User: The target is a dTTP/UTP pyrophosphatase from a Candidatus Saccharibacteria bacterium: MRQIVLASGSPRRQKLLEQMGLDVTVVPSDFAEYLDSSRSTEEIAMELGLGKAQAVAAQYPNAIVIGSDTIVTVGAEQLGKPADIEDARRMWRLITSAPNKVTSSLAVICKAEAYEYVTYDNAWVYFKPYNKAAVEAYLATGDYADKAGAYAIQNAANLIDRIEGNHDTVLGLPTDLLRQSLEHFQ

The starting minibinder is: MKKRIKNMLEQAMNDEPVFDFYYRLLKRFLKEYGNDLSKYPEETQKLIKEFLKKYKKYKKKKKKKKQ

The two are predicted to dock like this:
């Protein structure tokens, strides 16, 4: 199989690829991230995932380059990374008040084969009712930092009621769709 | 490959939240593979025409909501 390059610095995405049995080279992308509430979350995630993959694929034309982006939406609000702990507290009140839609995009590019596949998947996270003591305990770990929506589900399991959809999509990569795309190269 | 256009449109046909993204991607592929639709398989031609018709309706509806 061709070299596989992950255009993301996310340890969770790297771990997911390794769990699929893939030997990956990590090349983080400098592609600028943004949110835009006037556009669909899915469209932004796809645009960002594709942009990251395209930027790295230019340097690795013979590799299979994987890009992705993850956006958490509660109601009409797209949640990025918290600016500080007070912003994280605000986000936790939101994410415990309604279903959280987690959108993870997937871009797979191989320039040598003129291959480009871009898609997305949605999953929903439902938290238990807001519990200040439990939330403050989670925030004290520092795990909320650099996470869209101020949480990582693997470390917030005691606060989560249920997940609907693909668990890997919530972690940051729709691995079923990726597995499907990789069949092209086998 | 011409299969890229067909596969993309089958995925896109009823997914309005991402129509703008797929329209831009279709335009890029047509520049790459050629704008003469008659050179594509008949099924792909039908999908392109159907998507563009749906996209036109979607853009019209979107402009009304902004007004």
């Amino acid at each position: 199989m061709r070299q596989i390059v992950l255009a993301s610095g996310s340890p969770r995405r790297q771990k997911l690829l390794e769990q699929m049995g893939l030997d990956v080279t990590v090349v983080p992308s400098d592609f600028a991230e943004y949110l835009d509430s006037s556009r669909s979350t899915e469209e932004i995630a796809m645009e960002l995932g594709l942009g990251k993959a395209q930027a790295v694929a230019a340097q690795y034309p013979n590799a299979i380059v994987i890009g992705s982006d993850t956006i958490v939406t509660v109601g009409a609000e797209q949640l990025g990374k918290p600016a500080d702990i007070e912003d994280a507290r605000r986000m936790w009140r939101l994410i415990t008040s309604a279903p959280n839609k987690v959108t993870s995009s997937l871009a797979v590019i191989c320039k040598a084969e003129a291959y480009e596949y871009v898609t997305y998947d949605n999953a929903w996270v439902y938290f238990k009712p807001y519990n200040k003591a439990a939330v403050e305990a989670y925030l004290a770990t520092g795990d909320y930092a650099d996470k869209a929506g101020a949480y990582a589900i693997q470390n917030a399991a005691n606060l989560i009621d249920r997940i609907e959809g693909n668990h890997d999509t919530v972690l940051g990569l729709p691995t079923d769709l990726l597995r499907q795309s990789l069949e092209h190269f086998q | 490959m011409k299969k890229r256009i067909k596969n993309m449109l089958e995925q896109a046909m009823n997914d309005e939240p991402v129509f703008d993204f797929y329209y831009r991607l279709l335009k890029r592929f047509l520049k790459e593979y050629g704008n003469d639709l008659s050179k594509y398989p008949e099924e792909t031609q039908k999908l392109i025409k159907e998507f563009l018709k749906k996209y036109k309706k979607y853009k019209k509806k979107k402009k009304k909501k902004k007004q």

Where do they meet?

Advisor: The binder's first two helices lie against a target helix carrying E43, M46, E47 and L50, and a target strand running from A114 to Y120. All structures and binding effects here are computed predictions, not measurements.

User: The first step changes the binder by R4K, Q11E and F21Y. How does it fare?

Advisor: R4 grazes target A114 and E116, Q11 hydrogen-bonds to target T119, and F21 nestles among target E43, M46, E47, L50 and V118. The variant is inferior by the score, with no reliable placement. A hydroxyl may suit F21's largely greasy pocket poorly, though any of the changes could be responsible.

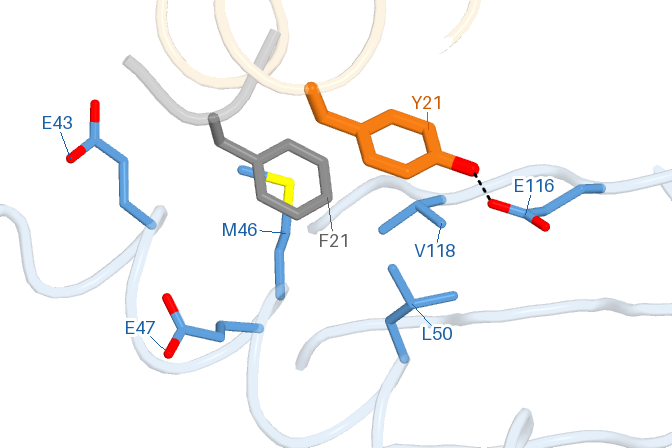
F21Y is shown near target M46, L50 and V118, with the old side chain gray, the new one orange and target residues blue. Throughout, dashed lines are the polar contacts of just the one model drawn; some don't hold up in repeat predictions, and the text doesn't count them.

User: What about Q11L with L25Q?

Advisor: Q11 has its bond to target T119, while L25 only brushes target E116. By the score this pair is superior, and it becomes the current lead. L11 rests against target Y117, Q25 stays peripheral, and binder R4 and F29 gain contacts with the strand. Leucine against an aromatic ring plausibly offers more than the exposed hydrogen bond did.

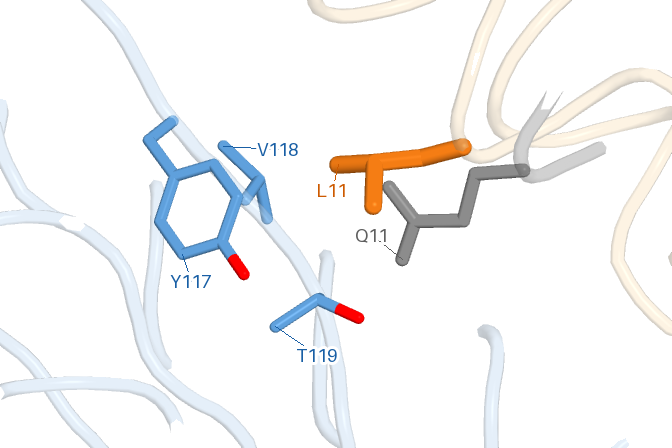
Q11L is shown beside target Y117, V118 and T119.

User: And M8H with P17T?

Advisor: M8 has no lasting target contact, and P17 skims target S40 and E43. The score is essentially level, so neither change is kept. H8 meets target E116 and T17's backbone bonds to target S40, but binder R4 and F29 lose their strand contacts, perhaps cancelling the gains.

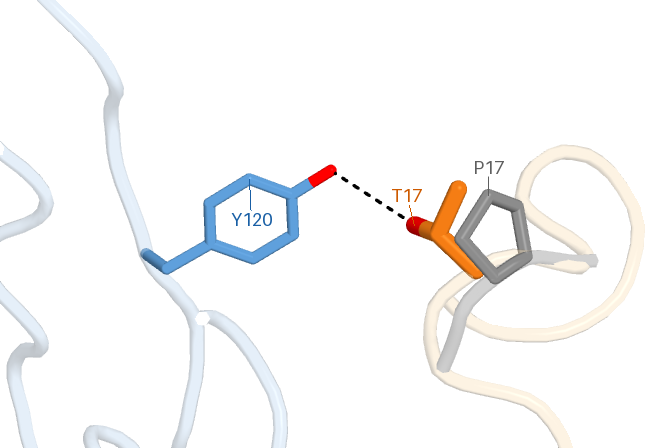
P17T is shown with target Y120.

User: Suppose M8H comes with R24N instead?

Advisor: M8 is idle, and R24 sits near target R39, another positive charge. This version is superior by the score and takes over as the current lead. H8 lies against target E116 and V118, while N24 makes no persistent contact. Added packing and relief of repulsion may both contribute.

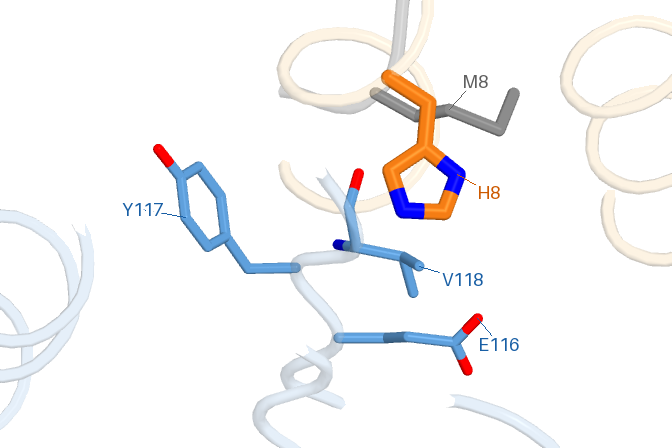
M8H is shown beside target E116, Y117 and V118.

User: What do K3L, N7S and F21M do?

Advisor: K3 grazes target H184, N7 grazes target Y115 and E116, and F21 fills its pocket. The result is far inferior by the score, and no dependable complex emerges. Flexible methionine may fill the pocket less well than a flat ring, but that change is not isolated.

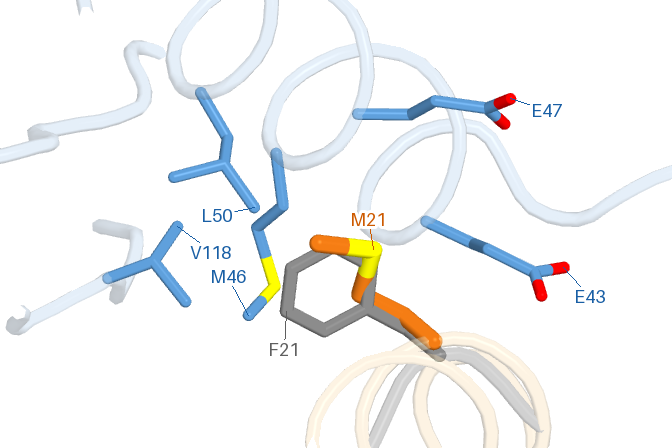
F21M is shown among target E43, M46, E47, L50 and V118.

User: How about K3Q and V18I?

Advisor: K3 lightly touches target H184, and V18 sits against target E42, E43, M46 and Y120. By the score, the pair is far inferior. The binder cannot be placed with confidence. Isoleucine may crowd a snug site, or the loss of lysine may matter.

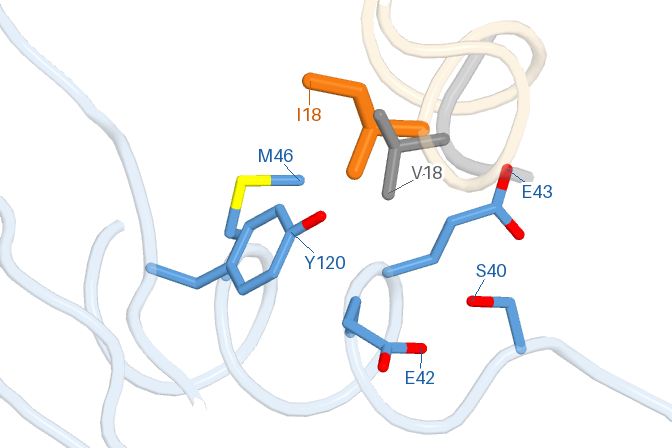
V18I is shown near target E42, E43, M46 and Y120.

User: What happens with F19P, D20P and R28N?

Advisor: F19 brushes target E43, D20 bonds to it through the backbone despite their like charges, and R28 forms a salt bridge with target E116. This step proves far inferior by the score and yields no trustworthy pose. Prolines lack the backbone NH that could bond to E43 and may distort helix 2, while asparagine cannot keep the salt bridge.

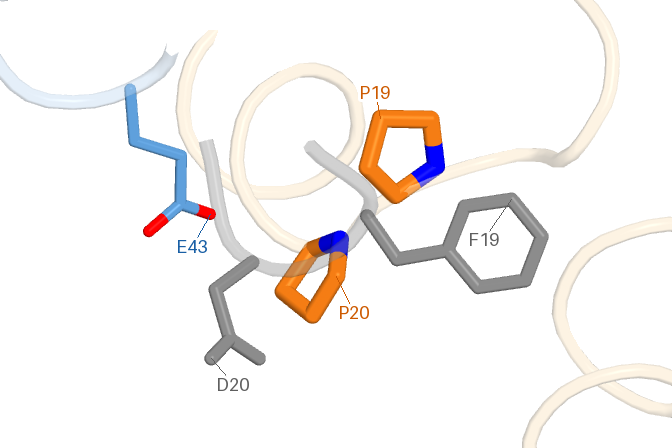
F19P and D20P are shown beside target E43.

User: And M1I with N7K?

Advisor: M1 just reaches target A114, and N7 skims target Y115 and E116. The score hardly moves, and the current lead stays. I1 remains marginal, K7 and H8 settle against target Y117, and binder Q25 and Y33 gain contacts. However, H8 leaves target E116 and V118 and R4 loses its packing against target A114, so this looks like an even trade.

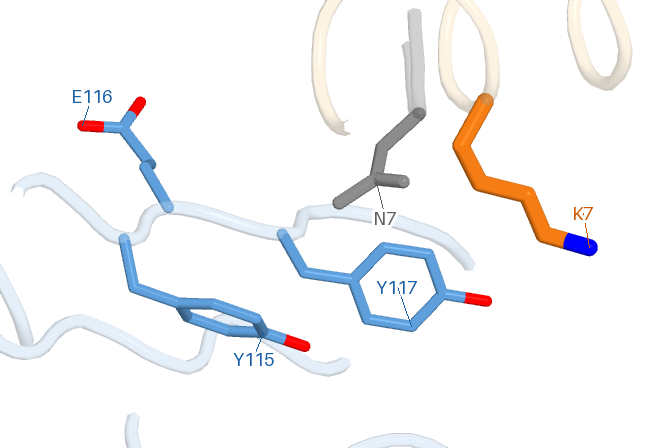
N7K is shown near target Y115, E116 and Y117.

User: What comes of L11N, P17Y and F29N?

Advisor: L11 lies against target Y117 and T119, P17's backbone bonds to target S40, and F29 leans on target E116. Together the changes are far inferior by the score. Y17 keeps the backbone bond, but N11 only grazes the strand, N29 disengages, and R4 and H8 lose contacts. The small polar asparagines probably give up too much packing.

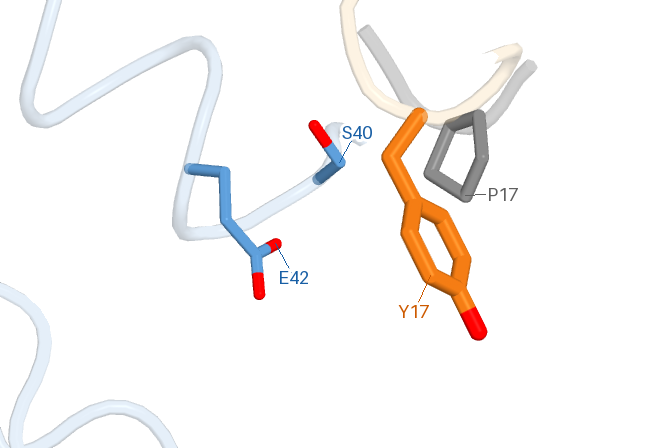
P17Y is shown beside target S40 and E42.

User: How do Y22M and Q25R fare?

Advisor: Y22 touches target M46 and hydrogen-bonds to the backbone of target V118, while Q25 brushes target L50 and E116. The variant comes out far inferior by the score, with its placement uncertain. Methionine cannot replace the hydroxyl's bond, which may explain this, though the longer R25 could also interfere.

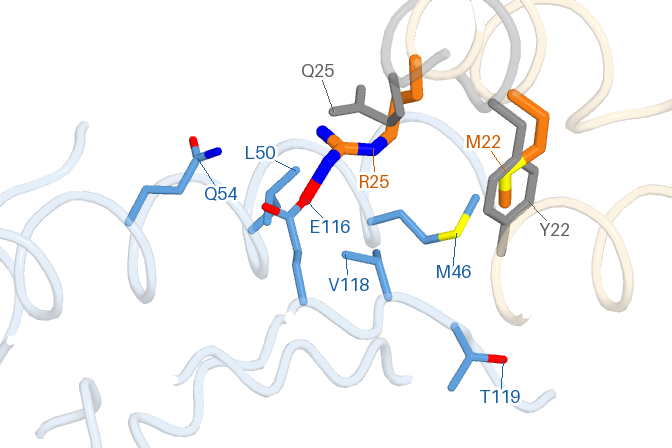
Y22M and Q25R are shown near target M46, L50, E116 and V118.

User: What about P17T, V18T and Y22R?

Advisor: P17's backbone bonds to target S40, V18 contacts target E42, E43, M46 and Y120, and Y22 holds target M46 and the V118 backbone. This combination is far superior by the score, and all of it enters the current lead.

T17 keeps the S40 bond and adds one to target Y120. T18 still touches M46 and Y120, and R22 preserves the V118 bond. Binder K3 now pairs backbone to backbone with target E116, and H8 also bonds to E116, although F29 lets go. A richer hydrogen-bond network is a likely reason, but no single change can take the credit.

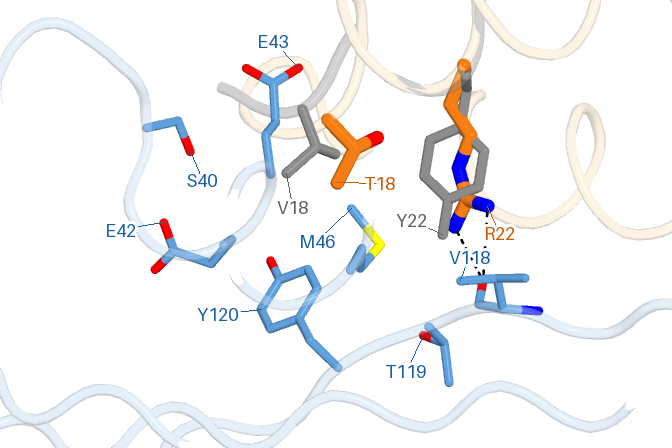
V18T and Y22R are shown near target M46, V118 and Y120.

User: And L11Q with R22H?

Advisor: L11 rests on target Y117, and R22 bonds to the target V118 backbone. By the score, this step is far inferior. Q11 keeps the Y117 contact and bonds to target V118 and T119, yet H22 scarcely reaches V118, and K3 and T17 lose their backbone bonds. Histidine may be too short, and the new bonds apparently do not compensate.

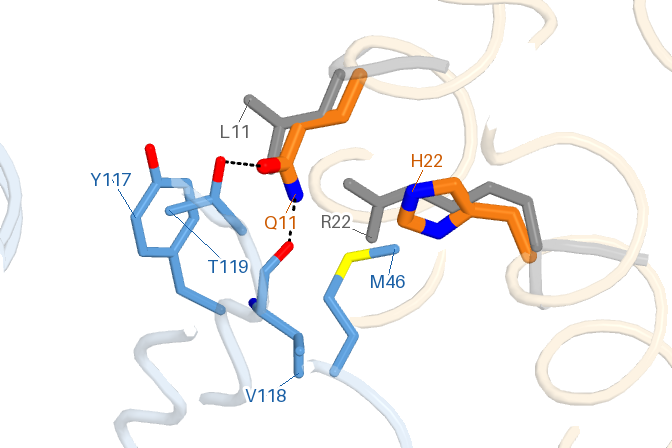
L11Q and R22H are shown near target M46, Y117, V118 and T119.

User: What do H8R and L11D do?

Advisor: H8 bonds to target E116 and touches target V118, while L11 covers target Y117. The score marks the pair as far inferior. The binder shifts, with R8 forming a salt bridge to target D121 and touching target L177. D11 has no stable partner, and K3 and R4 lose strand contacts. Charged side chains here may favor a different, poorer fit.

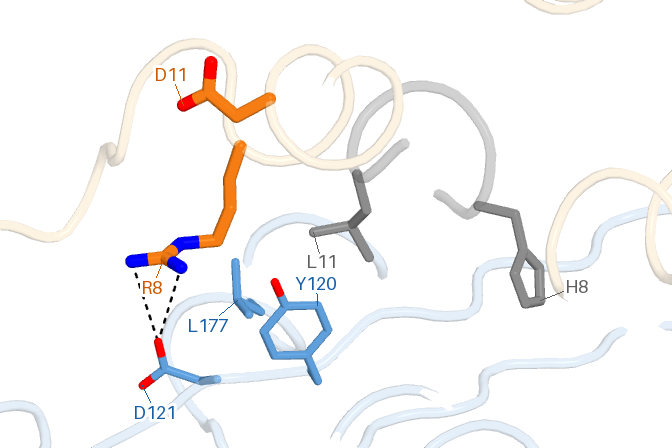
H8R and L11D are shown with target Y120, D121 and L177, with the old binder laid onto the new pose.

User: How about H8F and R22L?

Advisor: H8 hydrogen-bonds to target E116, and R22 to the target V118 backbone. The outcome is far inferior by the score, with no convincing docked arrangement. Neither new side chain can make those bonds, which suggests that hydrophobic bulk is no substitute.

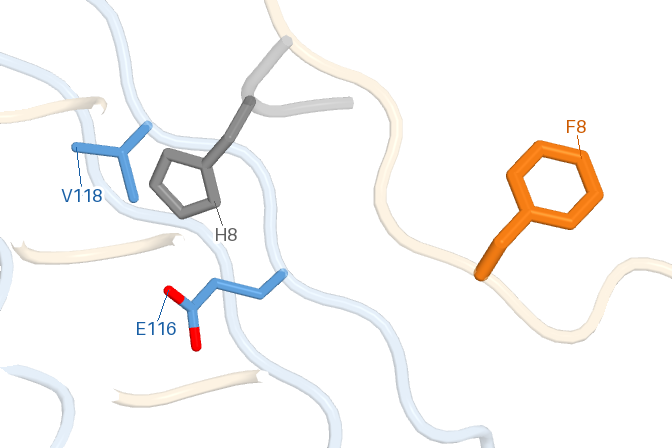
H8F is shown near target E116 and V118, with the variant laid onto the earlier design's pose.

User: And L11I with R22M?

Advisor: L11 contacts target Y117, and R22 holds the target V118 backbone. This variant ranks far inferior by the score. The binder moves, I11 loses touch with the target, M22 lies against target M46 without the V118 bond, and K3 loses its contacts. The missing bond may be to blame, or isoleucine's branching may keep it from reaching Y117.

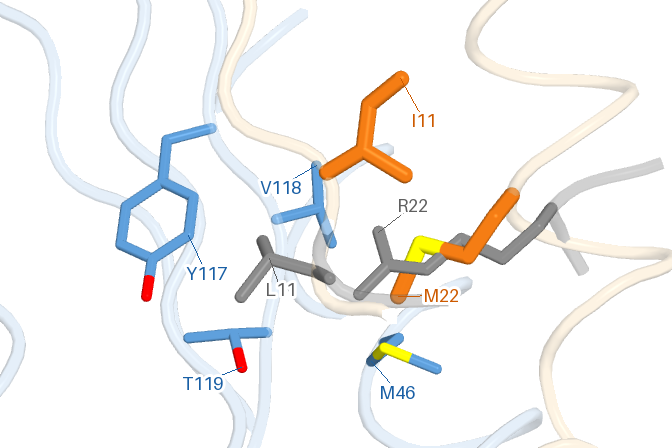
L11I and R22M are shown near target M46, Y117, V118 and T119.

User: Which design is best overall?

Advisor: The current lead, carrying M8H, Q11L, P17T, V18T, Y22R, R24N and L25Q, is far superior to the start by the score and has a confidently predicted interface: MKKRIKNHLELAMNDETTFDFRYNQLKRFLKEYGNDLSKYPEETQKLIKEFLKKYKKYKKKKKKKKQ

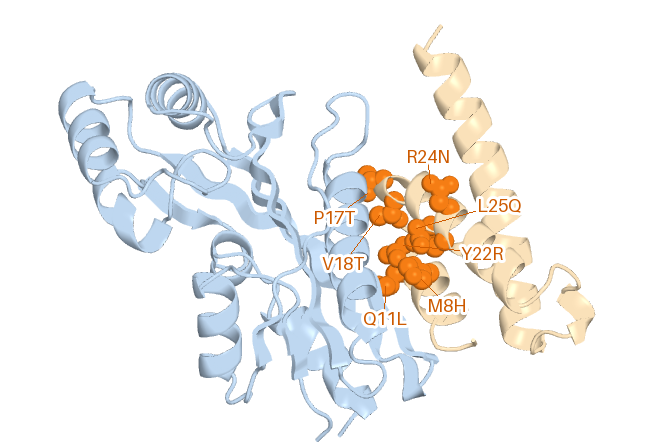
The final complex is shown with the target pale blue, the binder pale orange and the changed side chains as orange spheres.

User: So what does this target want from a binder?

Advisor: The changes come in groups, so each preference is an inference. The predictions favor phenylalanine at binder position 21, between target M46, L50 and V118, and leucine at 11 against target Y117. At 22 they favor a long hydrogen-bond donor, such as arginine, that reaches the target V118 backbone.

Around target E116 they favor polar partners: binder H8 hydrogen-bonds to it, R4 and R28 form salt bridges, and K3 and N7 bond to its backbone. At the start of helix 2, small threonines at 17 and 18 join binder D15 around target Y120, while the backbone of 19 to 21 engages target E43.

The predictions argue against prolines at 19 and 20, extra bulk at 18, replacing F21 or L11, and short or purely hydrophobic side chains at 22.